A nanobody against an actinomycete ArsR family transcriptional regulator

The starting design was a nanobody with all three CDR loops resting on the target, an ArsR family transcriptional regulator from Actinomycetes.

Target sequence: MVDTFDALAHPARRALLDELRMGPRPAGELGASLDISREAVSKHLRLMAESGLLIVETQGRQRIYAINPDALAAVDTWLVPYRASWDQHLDALETEVARGRRDTDRLSSNRHPFSKGA

Starting nanobody: EVQLLESGGGLVQAGDSLRLSCAASGRTSTISGMGWFRQAPGKEREFVAAISRLWGRTYYADSVKGRFTISRDNAKNTVYLQMNSLKPEDTAIYYCAAVSPFNRDRVSDPDEWDYWGQGTQVTVSS

Computed backbone of the complex, before any changes:
Amino acid sequence: MVDTFDALAHPARRALLDELRMGPRPAGELGASLDISREAVSKHLRLMAESGLLIVETQGRQRIYAINPDALAAVDTWLVPYRASWDQHLDALETEVARGRRDTDRLSSNRHPFSKGA
Amino acid sequence: EVQLLESGGGLVQAGDSLRLSCAASGRTSTISGMGWFRQAPGKEREFVAAISRLWGRTYYADSVKGRFTISRDNAKNTVYLQMNSLKPEDTAIYYCAAVSPFNRDRVSDPDEWDYWGQGTQVTVSS
């Protein structure tokens, strides 16, 4: 079973996701700017829907795809602890820069140490 | 691997209201439509109402239009059926159903629905 992160890993699927940012689209309107076949676009869209990243409905012969906002919220939630840790790292760096600019370190004519993040 | 759990059934009098709930669990992120069917003794399962996830479009059998309202709580993956002005002919086992993809042209066809609950009994006495 393909999960949301697997679905996001492929650049063609991220491009298809970008095309859906403005709302639902029929499958035939998607992927024209990608240098891949219509069959490959269709396979990507089905995989994205099977992962839950996209919602799919049918009407007549058309398949209509839209972004599943619940799937994106799950990715965002997954990122929270990493961003918080990174923000703490940046806050520590900002404190170090502020301390370095006080008169107690007036001999520092230039750059503070490079960021400890990374 | 979606599971559907209905609740809210019971015995009521004609003219009363009742609200059914259906909670979906499991791999619900793929579900694009949910709905209700019912089956009275000796009859085939018949469509009652459905709601699409994508645009929230609602669909109703003619026999329940104006009396029943389907709604969905996206955050809880739960669909509700508010049944007002109940009649004895509404007596049935009510089944929740779910599907992906939701087929807007064949909503009333039970064969188009992938997942089914165990059903909840609604009995309307005169």

Numbering runs sequentially along each chain, without an antibody scheme. All structures and binding effects here came from computation, not experiment.

The interface centred on the target's Ile55 to Gln59 strand. In the binder's CDR3, Phe102 and Arg104 paired their backbones with target Thr58. In CDR2, Arg53 formed a salt bridge with target Asp70, while Leu54 and Trp55 covered target Pro24. CDR1 reached target Met1, Val56 and Asn68.

1. The mutant combining p.Ser32Ile, p.Arg53Gly and p.Asn103Asp was a far poorer predicted binder than the start. Ser32 had hydrogen-bonded to the target's Val56 backbone, Arg53 had engaged target Ile55, Asn68 and Asp70, and Asn103 had grazed target Thr58. The mutant could not be placed reliably, and no single replacement could be blamed.

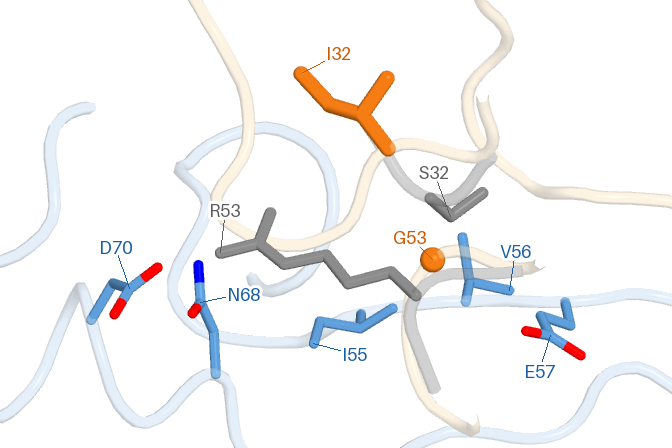
Replacements p.Arg53Gly and p.Ser32Ile overlaid on the starting pose, with old side chains gray, new ones orange, and target Ile55, Val56, Asn68 and Asp70 blue. Dashes in these pictures mark polar contacts in a single prediction; only those that persist from model to model count as bonds in the text.

2. With p.Pro101Glu, computed binding went up. The CDR3 proline had lain against target Val56, Glu57 and Thr58; glutamate kept the Val56 contact and formed a salt bridge with target Arg63. Either the charge pair or release from proline's rigid ring could have helped. This became the running best.

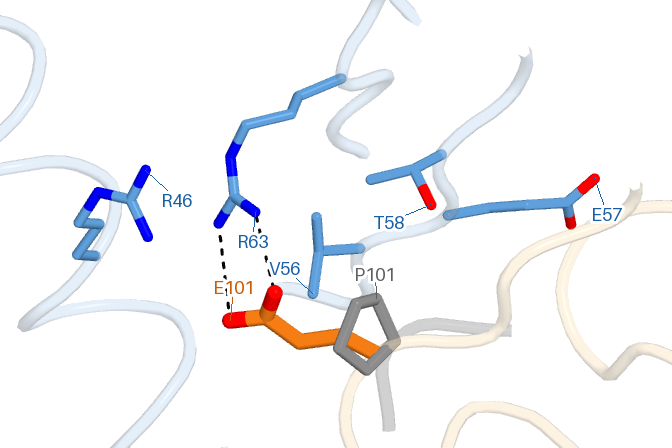
Replacement p.Pro101Glu beside target Val56, Glu57, Thr58 and Arg63.

3. Replacement p.Ser29Leu was predicted to stabilize the complex and was kept. This CDR1 position retained its backbone hydrogen bond to target Asn68, and leucine added packing against target Asp70 and Ala71. Covering that helical surface probably outweighed the loss of binder Arg53's hydrogen bond to Asn68.

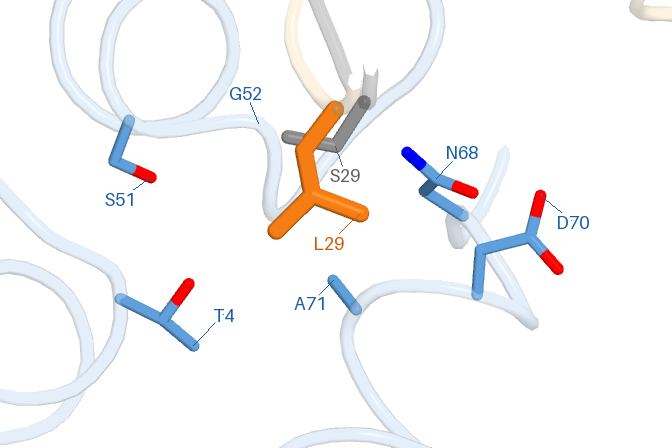
Replacement p.Ser29Leu near target Asn68, Asp70 and Ala71.

4. Computed binding went down sharply with p.Ser32Pro. Serine's hydrogen bond to the target's Val56 backbone vanished, and proline only brushed Ile55 and Val56. Proline cannot donate a hydrogen bond, and its ring may also have strained CDR1.

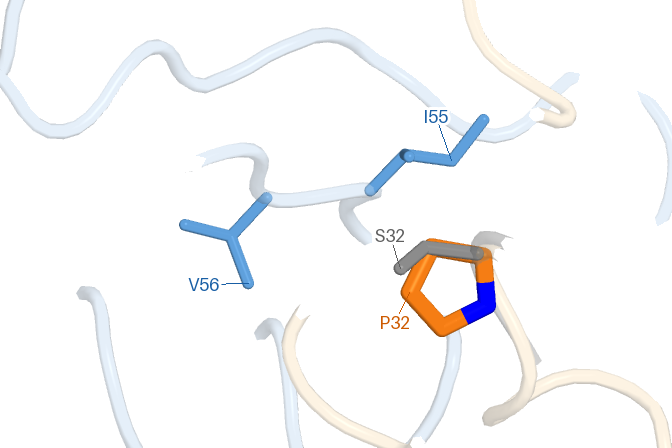
Replacement p.Ser32Pro with target Ile55 and Val56.

5. The p.Arg53Lys mutant was about level with the running best by the score. Lysine preserved the packing on target Ile55 and the salt bridge with Asp70, and restored the hydrogen bond to Asn68. Either long, positive side chain apparently suited this spot; arginine stayed.

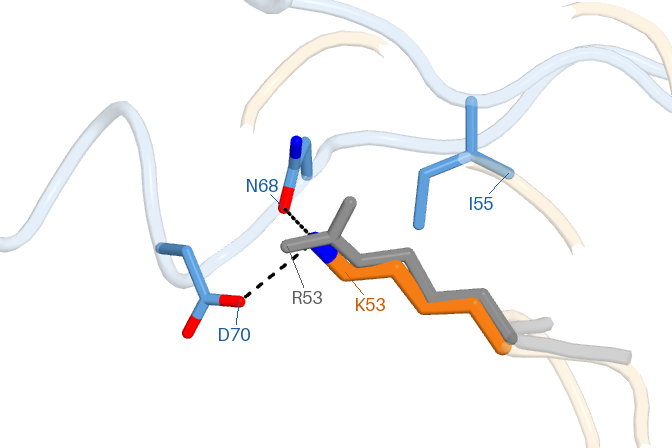
Replacement p.Arg53Lys among target Ile55, Asn68 and Asp70.

6. In CDR2, p.Leu54Ala gave a poorer predicted binder. Leucine had rested against target Pro24 and Glu57, whereas alanine reached only Ile55. A methyl group was probably too small to cover this patch, and leucine remained.

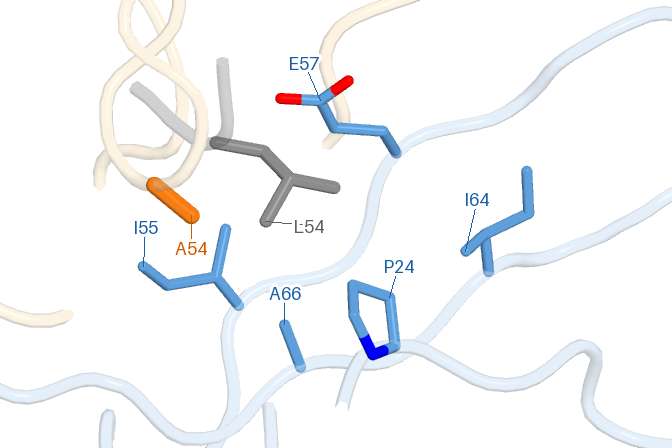
Replacement p.Leu54Ala facing target Pro24, Ile55 and Glu57.

7. Together, p.Leu29Ser, p.Asn103Asp and p.Arg104Glu were predicted to destabilize the complex greatly. Ser29 gave up the packing on target Asp70 and Ala71, while Asp103 settled against Thr58. Glu104 kept the backbone pairing but lost arginine's salt bridge to target Glu57 and hydrogen bond to Gln59. Binder Asp105 also let go of target Gly60. Lost packing and added negative charge were both plausible causes, which this mutant could not separate.

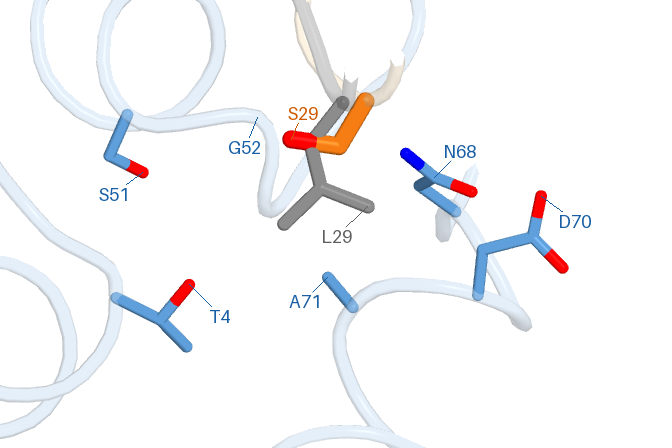
Replacement p.Leu29Ser beside target Asn68, Asp70 and Ala71.

8. The p.Thr30Ile mutant was superior by the score and became the running best. Both side chains at this CDR1 position only skimmed target Ala49 through Gly52, so the contacts did not explain the gain.

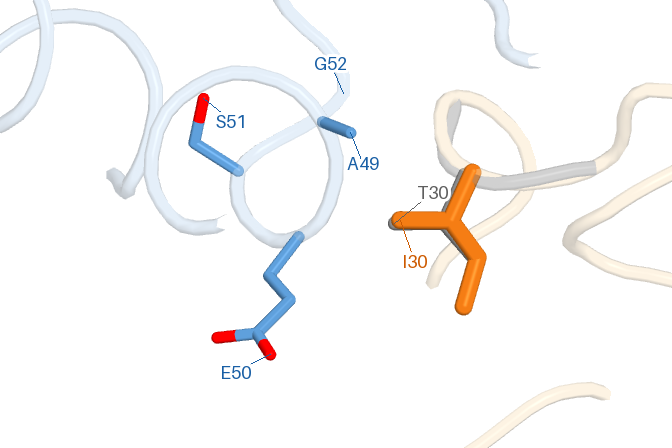
Replacement p.Thr30Ile alongside target Ala49 through Gly52.

9. With p.Ser32Thr, computed binding went down. Threonine kept the hydrogen bond to the target's Val56 backbone and added packing on Ile55, although binder Arg104 lost its packing on target Glu57. The contacts gave no clear cause; branching close to the backbone may have fitted poorly.

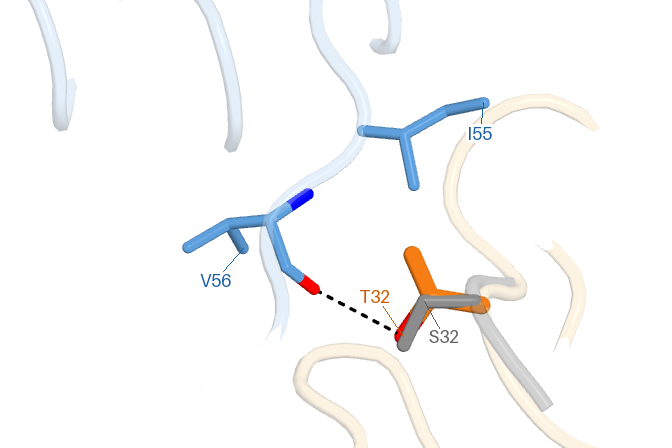
Replacement p.Ser32Thr next to target Ile55 and Val56.

10. Combining p.Ser32Asn, p.Ser100Arg and p.Arg104Ile produced a better predicted binder, and all three were carried forward. Asn32 traded the hydrogen bond to target Val56 for packing on Ile55, while Arg100, like serine, hardly met Val56. Ile104 lost arginine's polar side-chain contacts but still lay against target Glu57 and Gln59 and paired with Thr58. Binder Leu54 gained contact with target Ile55 and Ile64, as did binder Asn103 with Thr58. The credit belonged to the combination.

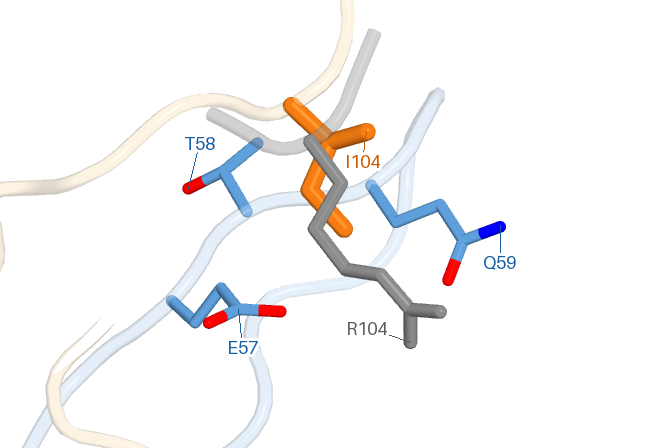
Replacement p.Arg104Ile against target Glu57, Thr58 and Gln59.

11. Replacement p.Asp105Gln left computed binding essentially unchanged. Both residues hydrogen-bonded from CDR3 to the target's Gly60 backbone, suggesting that the negative charge was dispensable. The running best kept aspartate.

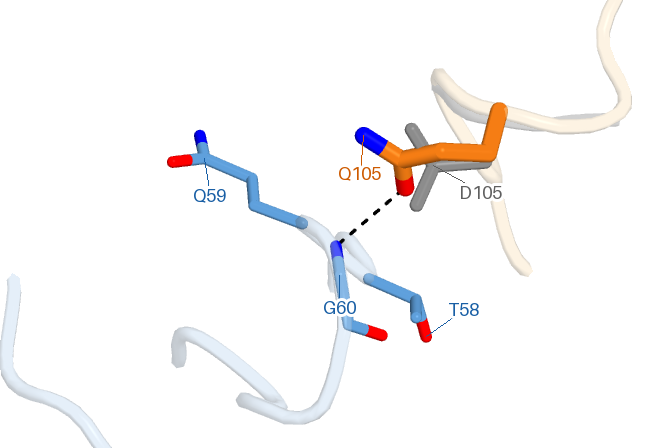
Replacement p.Asp105Gln near target Thr58, Gln59 and Gly60.

12. The p.Leu54Met mutant was a comparable predicted binder and was not adopted. Methionine retained leucine's contacts with target Pro24, Ile55, Glu57 and Ile64, and added Val56, Tyr65 and Ala66. Perhaps leucine already supplied enough bulk, or the cost of ordering a more flexible chain offset the extra packing.

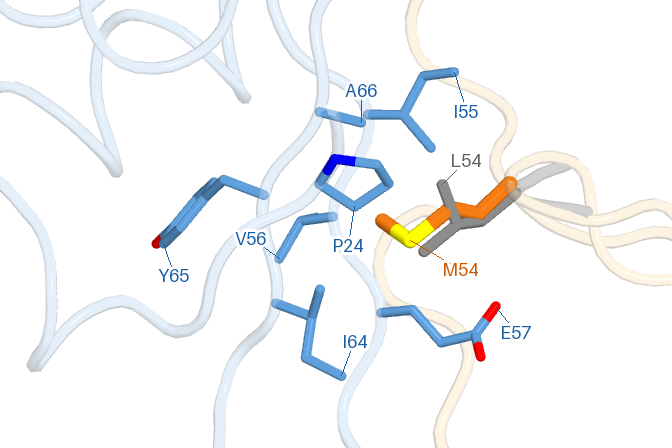
Replacement p.Leu54Met with target Pro24, Ile55 through Glu57, and Ile64 through Ala66.

13. In CDR3, p.Phe102Arg was predicted to destabilize the complex. Arginine preserved both the packing on target Glu57 and the backbone pairing with Thr58, but formed no salt bridge, and binder Leu54 lost contact with target Ile55. The flat aromatic ring probably offered a better packing surface, and it stayed.

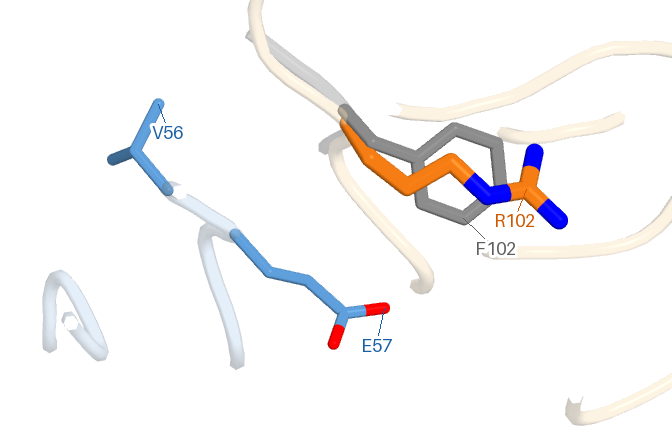
Replacement p.Phe102Arg beside target Val56 and Glu57.

14. Computed binding held roughly steady with p.Ile104Glu. Glutamate kept the pairing with target Thr58 and the packing on Gln59, but brought a like charge near Glu57. Binder Asp105 lost its bond to target Gly60, while binder Trp55 gained contact with Gln59. The backbone seemed to matter more than the side chain here; isoleucine was retained.

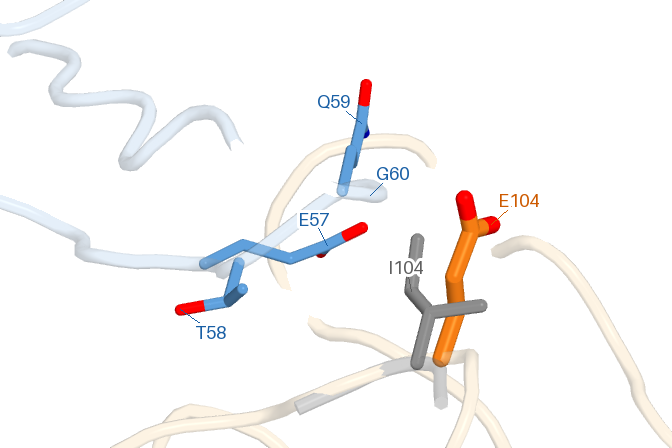
Replacement p.Ile104Glu along target Glu57 through Gly60.

15. The p.Glu101Ile mutant roughly tied the running best by the score, so glutamate stayed. Isoleucine still touched target Val56 but had no salt bridge to Arg63, and binder Arg53 regained its bond to target Asn68. The earlier gain at position 101 may therefore have owed more to removing proline than to adding charge.

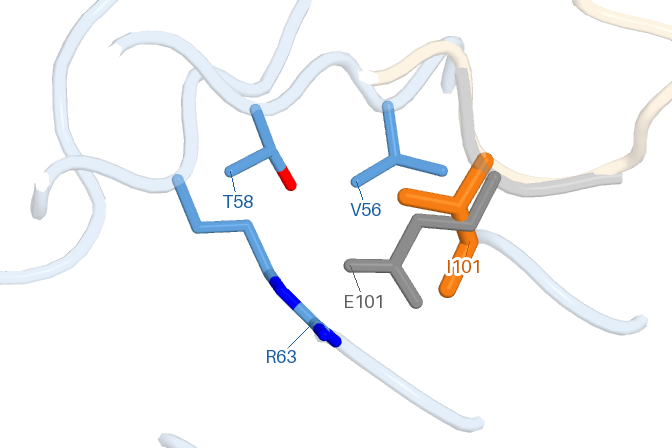
Replacement p.Glu101Ile near target Val56, Thr58 and Arg63.

16. On its own, p.Leu29Ser was inferior by the score. The backbone bond to target Asn68 survived, but the packing on Asp70 and Ala71 disappeared. Binder Arg53's restored bond to Asn68 evidently did not compensate, supporting the inference that leucine's packing mattered.

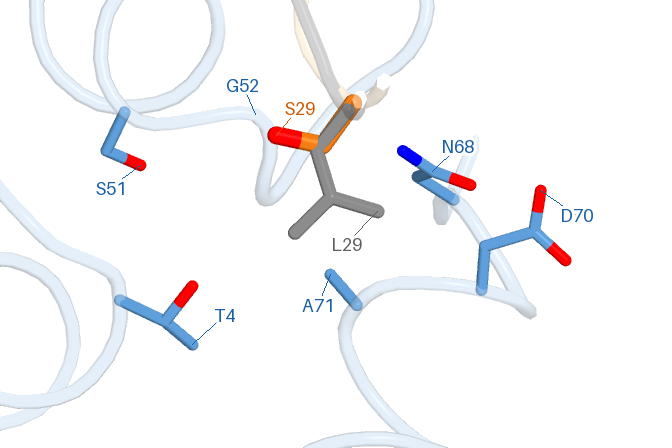
Replacement p.Leu29Ser with target Asn68, Asp70 and Ala71.

The overall best was mutant 10, a far better predicted binder than the start, with a confidently modelled interface. It carried p.Ser29Leu, p.Thr30Ile, p.Ser32Asn, p.Ser100Arg, p.Pro101Glu and p.Arg104Ile.

Final sequence: EVQLLESGGGLVQAGDSLRLSCAASGRTLIINGMGWFRQAPGKEREFVAAISRLWGRTYYADSVKGRFTISRDNAKNTVYLQMNSLKPEDTAIYYCAAVREFNIDRVSDPDEWDYWGQGTQVTVSS

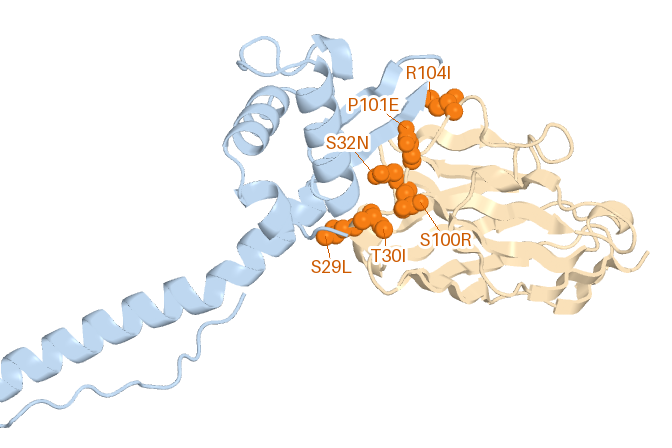
The final complex, with the target pale blue, the binder pale orange, and side chains that differ from the start as orange spheres.

For this target, the predictions favored a binder that paired the backbones of positions 102 and 104 with target Thr58 and surrounded that strand with nonpolar packing. On the binder, that meant leucine at 29, leucine or methionine at 54, and phenylalanine at 102, plus arginine or lysine at 53 facing target Asp70. Isoleucine was preferred at 30, for no evident structural reason. Binder position 101 accepted glutamate or isoleucine, and 104 and 105 tolerated both acidic and neutral side chains. Position 32 was more selective: serine was accommodated, as was asparagine within a combination. The changes to avoid, by these predictions, were proline at 32 or 101, threonine and possibly other beta-branched residues at 32, small side chains at 29 or 54, and arginine at 102.